# Fitting a nanobody to a PemK-like protein

This site on a PemK-like protein poses a mixed chemical problem. Nonpolar side chains on its strands lie beside loops bearing charges and exposed backbone groups. A binder must cover the greasy surface while compensating any polar groups that it strips of water. All structures and binding effects described here are computed, not measured.

Target sequence: MTLSPGQIVLVDWRDALPKEPNRRRPAIVVEDADLFDPAYPNVILVPLTDDPGLAIPDLCVDIQPSAENGCSKPCFALAHHVTTTSKHRITVTGSHVSASQLSQIRHRIALAIGLD

Starting nanobody: QVQLQESGGGLVQAGGSLRLSCAASGHTSNLLAMGWFRQAPGKEREFVGAIVLSSDIISYADSVKDRFTISRDNAKNTVYLEMNNLKPEDTAVYYCAAAGEDGGIVFAPEDYDYWGQGTQVTVSS

This is the structural model for those sequences.
């Protein structure tokens, strides 16, 4: 599977419990692709949500619907929720945030962890 | 509370064209998006394209992007999939789907609450 920075993926956060209905949740690939062997088992992600109650204005990036990102309503990239997960839990998409949005998300991650 | 009816499938020669229709009925005012998915035998259901109903923003899978066109007729609550330059790999059952209040990402099948019965498209070489 080929992953690129700014790509939107679907993440299966479900426990291994059978019969629990879950939806895969969208996330944005934020790692520097040049730092990781393609065989490395994990990926660094920022969740994408439509819940404004999770958004902290200085730590999120607004993502408006576009043909490129596939959002059906306004969304927020939650840079302060930056996380890692196994590549086995993700499904790639052809959808991306813009290069400007990716840069903004990376800047918010830096702020959230005390850089800058 | 939403019913979806596909039509327009069939057998077509490679390089040919088909137009699929999806008529939505019932409680359609709350729909966020309508989309098309397809499933070939032994394969998982895959995204083809979708339209966000509030903005008319249309997204396509990369594999169909320059060959397929989505449009709609608001007066008839109908979404169309125009398929041109068809290839044998386009052979599949095509499903119409609609996302209600829980919609978020048009390419995720689990974000769609309502599904049609499917229509077969067969592209012969």
């Amino acid at each position: 599977m080929t992953l690129s920075p700014g790509q939107i993926v679907l993440v299966d956060w479900r426990d291994a419990l059978p019969k629990e209905p879950n939806r895969r949740r969208p996330a944005i690939v934020v790692e520097d692709a040049d730092l990781f062997d393609p065989a490395y088992p994990n990926v660094i992600l920022v969740p994408l949500t439509d819940d404004p109650g999770l958004a902290i204005p200085d730590l999120c990036v607004d993502i408006q619907p576009s043909a490129e990102n596939g959002c059906s309503k306004p969304c927020f990239a939650l840079a302060h929720h930056v996380t890692t997960t196994s590549k086995h839990r993700i499904t790639v998409t052809g959808s991306h945030v813009s290069a400007s949005q990716l840069s903004q998300i990376r800047h918010r991650i830096a702020l959230a962890i005390g850089l800058d | 509370q939403v019913q979806l009816q596909e039509s327009g499938g069939g057998l077509v020669q490679a390089g040919g064209s088909l137009r699929l229709s999806c008529a939505a009925s019932g409680h359609t005012s709350n729909l966020l998006a309508m989309g098309w998915f397809r499933q070939a035998p032994g394969k998982e259901r895959e995204f083809v394209g979708a339209i966000v109903l509030s903005s008319d923003i249309i997204s396509y899978a990369d594999s169909v992007k320059d060959r397929f066109t989505i449009s709609r007729d608001n007066a008839k609550n109908t979404v169309y999939l125009e398929m041109n330059n068809l290839k044998p790999e386009d052979t599949a059952v095509y499903y119409c789907a609609a996302a209600g209040e829980d919609g978020g990402i048009v390419f995720a099948p689990e974000d769609y609450d309502y599904w049609g019965q499917g229509t077969q498209v067969t592209v012969s070489s």

Numbering is sequential along each chain and follows no antibody scheme. The nanobody's third binding loop, CDR3, supplies most of the starting interface, with help from CDR1 and CDR2. Each variant is built from and compared with the current lead, initially this starting design.

## Leucine 32 to tyrosine and isoleucine 105 to proline

The predicted effect of Tyr32 in CDR1 with Pro105 in CDR3 is neutral for binding. Leu32 rests against target Lys73, whereas tyrosine finds no steady partner. Ile105 meets target Pro26 and Cys71, whereas proline only grazes the surface. Backbone hydrogen bonds from binder Glu101 and Gly103 to Lys73 also disappear. The contacts do not explain why these losses cost so little. The current lead stays.

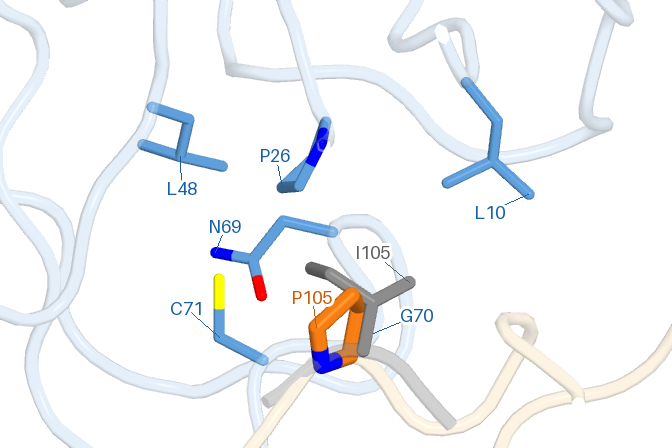
Isoleucine 105 (gray) to proline (orange), with target residues including Pro26, Gly70 and Cys71 in blue. Throughout, dashed lines are the polar contacts of just the one model drawn; the discussion ignores those that don't recur across predictions.

## Valine 52 to isoleucine and glycine 104 to alanine

Ile52 in CDR2 and Ala104 in CDR3 render the binder far more potent in the prediction. Isoleucine touches target Ser72, as valine does. Alanine keeps glycine's backbone hydrogen bonds to Ser72 and adds contact with target Asp50 and Lys73. Its methyl group may fill space or steady the loop, but neither substitution is tested alone. Both enter the current lead.

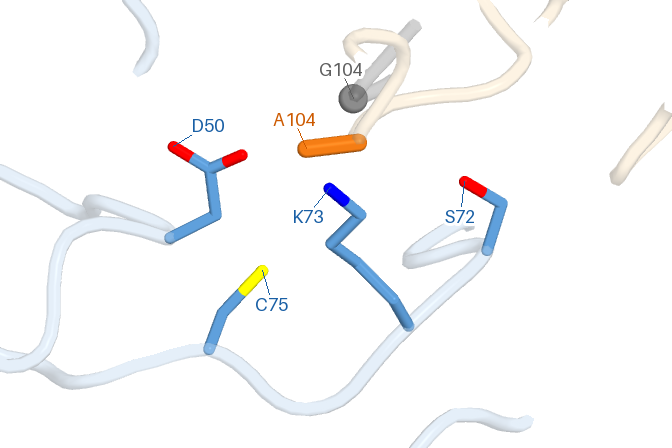
Glycine 104 to alanine, with target Asp50, Ser72 and Lys73.

## Isoleucine 105 to phenylalanine

Phe105 earns a flag for a predicted affinity gain. The ring retains contact with target Pro26 and Cys71 and also reaches Leu48, Thr49 and Cys75 on the strands. Burying more of this largely nonpolar patch probably accounts for the gain. The substitution is carried forward.

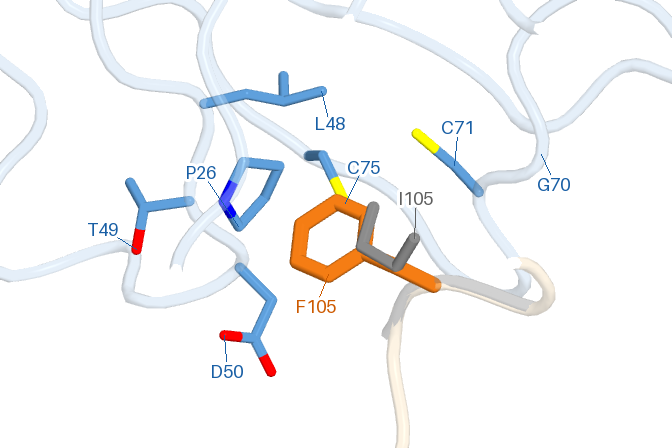
Isoleucine 105 to phenylalanine, with target Pro26, Leu48, Thr49 and Cys75.

## Proline 109 to glutamate

When you put Glu109 into CDR3, predicted affinity holds. Both side chains merely brush target Arg24, so the new charge gains no salt bridge, and binder Glu110 loses a backbone hydrogen bond to target Arg23. Opposite charges can be near each other without pairing. Proline stays.

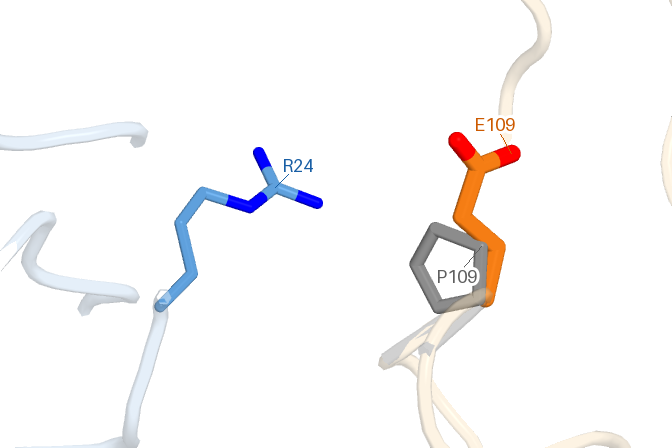
Proline 109 to glutamate, with target Arg24.

## Phenylalanine 105 to tyrosine and valine 106 to proline

The computed effect of Tyr105 with Pro106 is unfavorable for binding. Tyrosine keeps most ring contacts, losing target Cys71 but hydrogen bonding to the backbone of target Asp50. Proline, which has no amide hydrogen, lies against target Cys71 and Ser72 and lacks valine's backbone bond with target Gly70. Binder Ser59 also loses its bond to target Ala67. Either substitution could be responsible, and neither is kept.

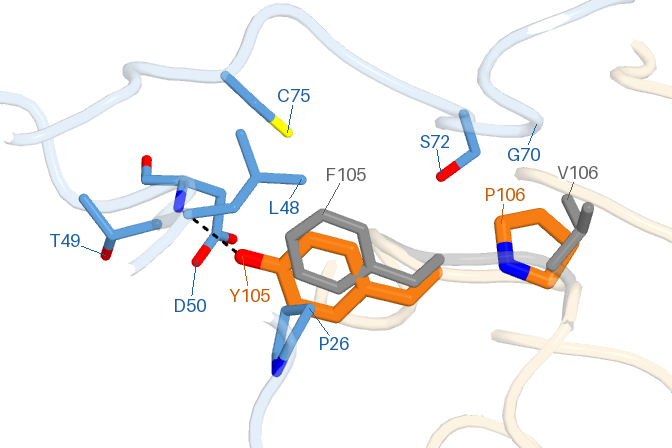
Phenylalanine 105 to tyrosine and valine 106 to proline, with target Asp50, Gly70 and Ser72.

## Aspartate 102 to tyrosine

Tyr102 leaves the modelled binder about as potent as before. Old and new side chains at this CDR3 position only skim target Asp50 and Lys73, which suggests that a ring has little to bury here. The current lead is unchanged.

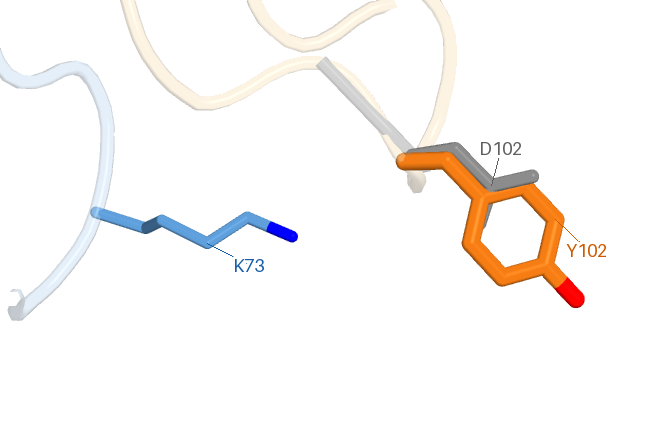
Aspartate 102 to tyrosine, with target Lys73.

## Isoleucine 57 to serine and phenylalanine 105 to serine

Ser57 with Ser105 draws a flag for a large predicted affinity loss. In the current lead, CDR2's Ile57 covers target Pro65, Ser66 and Ala67, while Phe105 covers the strand patch. The variant cannot be placed reliably on the target, so its contacts are unknown. Small polar serines plausibly bury too little surface. Neither is kept.

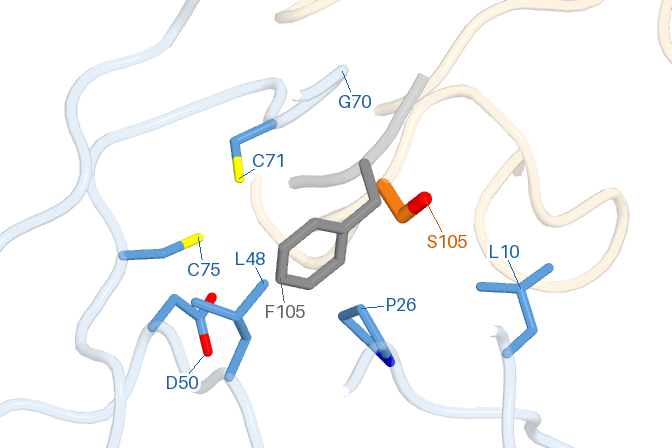
Phenylalanine 105 to serine, with target Pro26, Leu48 and Cys75.

## Isoleucine 57 to valine and serine 59 to glutamate

When Val57 and Glu59 go into CDR2, predicted affinity falls sharply. The shorter valine keeps target Ala67 but loses Pro65 and Ser66. Glutamate trades serine's hydrogen bond to the Ala67 backbone for one to target Ser95. Binder Glu44 gains a salt bridge with target Arg24, apparently too little to offset the looser hold on the Ala67 loop. The current lead stands.

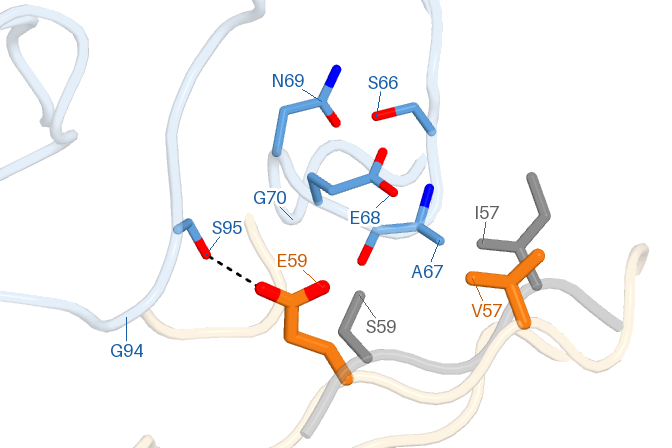
Isoleucine 57 to valine and serine 59 to glutamate, with target Ser66, Ala67 and Ser95.

## Glycine 103 to proline

The predicted effect of Pro103 in CDR3 is strongly unfavorable for binding. The backbone bond to target Ser72 survives, but binder Glu101 loses its bond to target Lys73, and binder Ile57 leaves target Pro65 and Ser66. Despite new hydrogen bonds from the nanobody framework, proline's restricted backbone may force a poorer fit. Glycine stays.

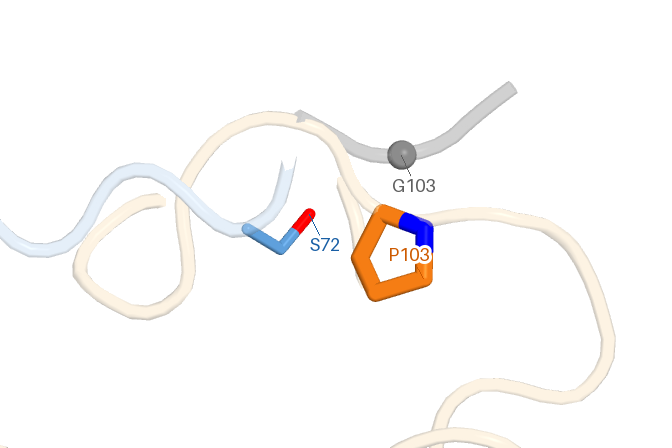
Glycine 103 to proline, with target Ser72.

## Glycine 103 to arginine and glutamate 110 to leucine

Arg103 and Leu110, both in CDR3, are predicted to render the binder far less potent. Arginine keeps the backbone bond to target Ser72, although binder Glu101 again loses target Lys73. Leucine gives up glutamate's hydrogen bonds and salt bridge at target Arg23 and Arg24, and scarcely reaches target Asn22. Lost polar pairing and altered loop shape may both contribute. The pair is dropped.

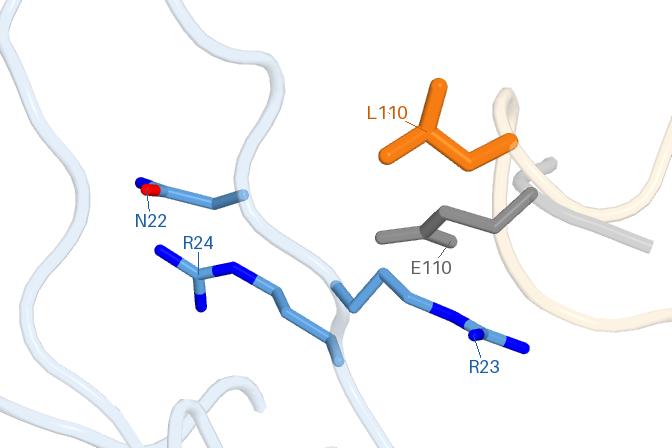
Glutamate 110 to leucine, with target Asn22, Arg23 and Arg24.

## Glycine 103 to alanine and alanine 104 to proline

The flag on Ala103 with Pro104 is a predicted affinity loss. Ala103 still bonds to target Ser72. Proline retains contact with target Asp50 and Lys73 but only part of the hydrogen bonding to Ser72. Binder Asp102 now pairs with Lys73 yet approaches the like-charged Asp50, while binder Ile57 and Glu101 lose contacts. The loop probably sits less comfortably, and the current lead stays.

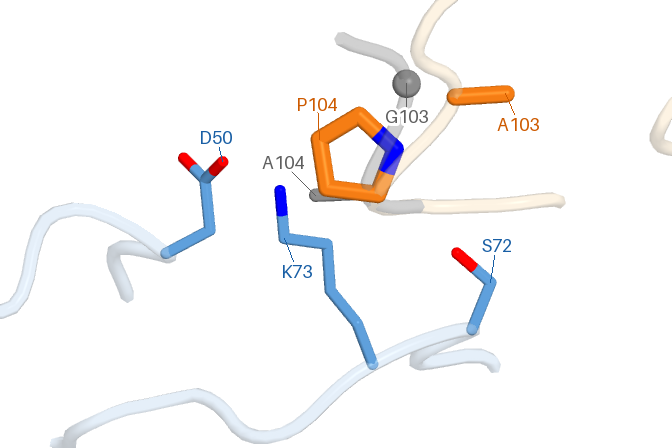
Glycine 103 to alanine and alanine 104 to proline, with target Asp50, Ser72 and Lys73.

## Phenylalanine 105 to valine and phenylalanine 107 to proline

When you put Val105 and Pro107 into CDR3, computed affinity drops steeply. Valine gains backbone bonds to target Ser72 but no longer reaches target Leu48 or Thr49. Phe107 spans target Ile8, Leu10, Pro26, Gly70, Thr93 and Ser95, whereas proline only grazes Leu10 and Gly70. Reduced nonpolar burial is a likely cause. Neither substitution is kept.

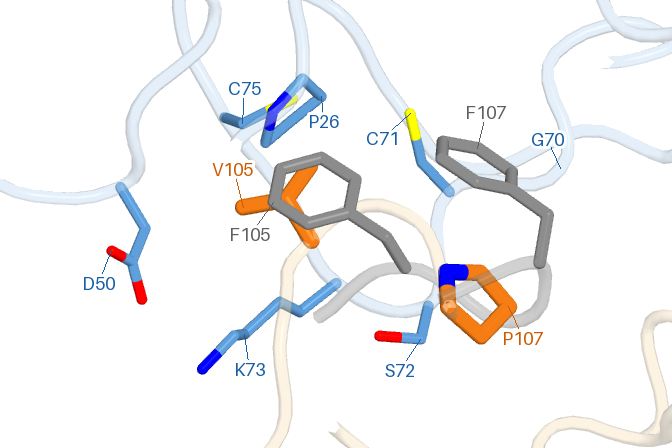
Phenylalanine 105 to valine and phenylalanine 107 to proline, with target Pro26, Gly70 and Ser72.

## Phenylalanine 105 to serine and glutamate 110 to valine

The modelled effect of Ser105 with Val110 is strongly unfavorable for binding. The pair removes both the ring on the strand patch and the charge facing target Arg24. Both losses may matter, but no trustworthy arrangement of the complex emerges to show new contacts. The current lead remains.

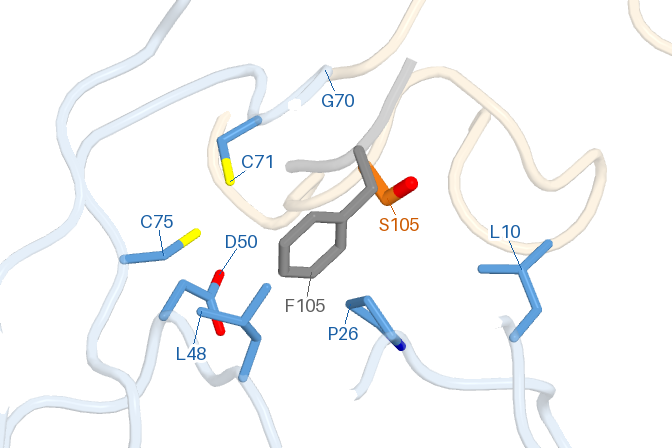
Phenylalanine 105 to serine, with target Pro26, Leu48 and Cys71.

## Glutamate 110 to aspartate

Asp110 renders the binder neither more nor less potent in the prediction. The shorter acid keeps hydrogen bonds with target Arg23 and Arg24 but loses the Arg24 salt bridge. Binder Glu44 forms one instead, which may compensate. Glutamate is retained.

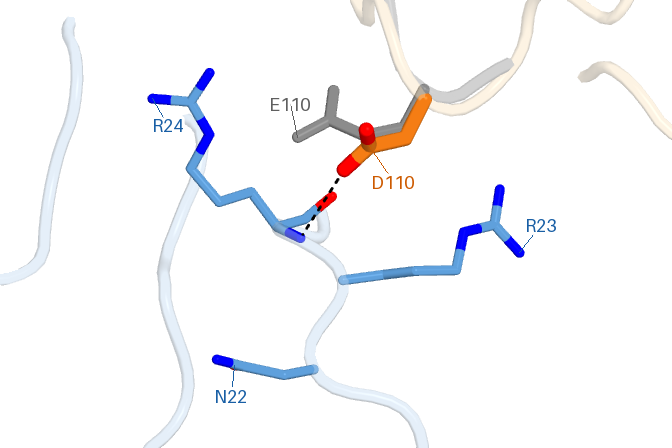
Glutamate 110 to aspartate, with target Arg23 and Arg24.

## Alanine 33 to valine and alanine 104 to tyrosine

Val33 with Tyr104 is flagged for a predicted affinity gain. In CDR1, Ala33 has no steady partner, and valine just brushes target Ser72. Tyr104 preserves alanine's contacts and extends to target Arg25, Pro26, Leu48, Thr49 and Cys75, hydrogen bonding to Arg25 and the Leu48 backbone. Binder Phe105 shifts from Leu48 and Thr49 toward target Ile8, Leu10 and Gly70. A ring with a polar tip seems suited to this mixed surface, although its contribution is not isolated. Both substitutions are carried forward.

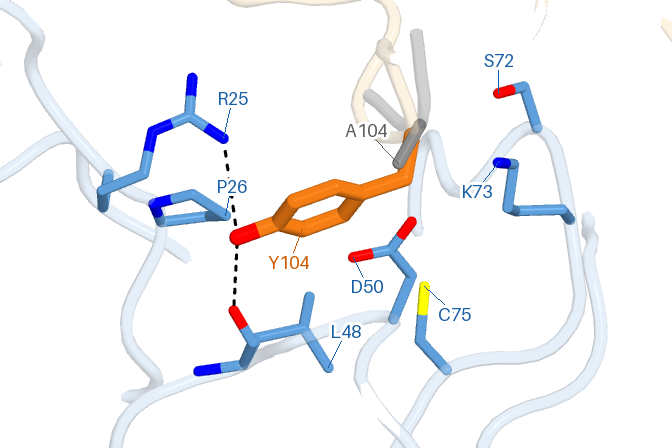
Alanine 104 to tyrosine, with target Arg25, Pro26, Leu48 and Asp50.

## What this target wants from a binder

The best design overall combines Val33, Ile52, Tyr104 and Phe105. It is predicted to bind far better than the start, and its interface is modelled with confidence.

Final sequence: QVQLQESGGGLVQAGGSLRLSCAASGHTSNLLVMGWFRQAPGKEREFVGAIILSSDIISYADSVKDRFTISRDNAKNTVYLEMNNLKPEDTAVYYCAAAGEDGYFVFAPEDYDYWGQGTQVTVSS

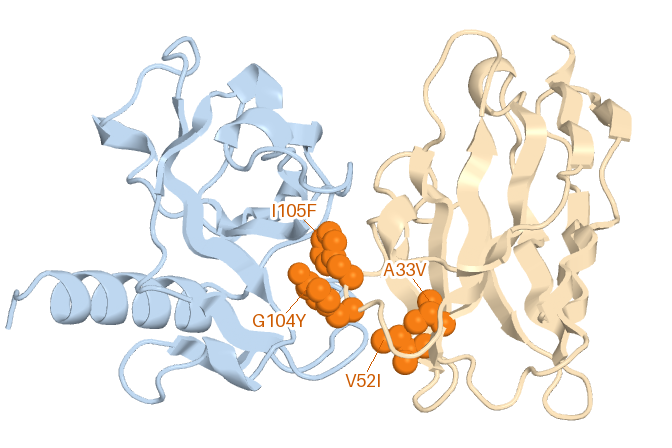
The final complex, with the target pale blue, the binder pale orange and substituted side chains as orange spheres.

The predictions favor an aromatic CDR3 core: tyrosine at 104 reaching target Arg25 and Leu48, phenylalanine at 105 over target Ile8, Leu10 and Pro26, and phenylalanine at 107 beside target Thr93 and Ser95. Of these, only Phe105 shows a gain as a lone substitution.

Around that core, they favor glycine at binder position 103 and intact backbone bonds from positions 104 and 106 to target Ser72 and Gly70. In CDR2, nonpolar Ile57 and small, polar Ser59 suit the target's Ala67 loop. Either acid serves at binder position 110, which joins Asp111 in facing the target's arginines.

They disfavor proline at 103 and, on the evidence of paired substitutions, proline at 104, 106 or 107, smaller side chains at 57, serine at 105, and nonpolar residues at 110. The substitutions tried at the peripheral positions 102 and 109 offer no predicted gain.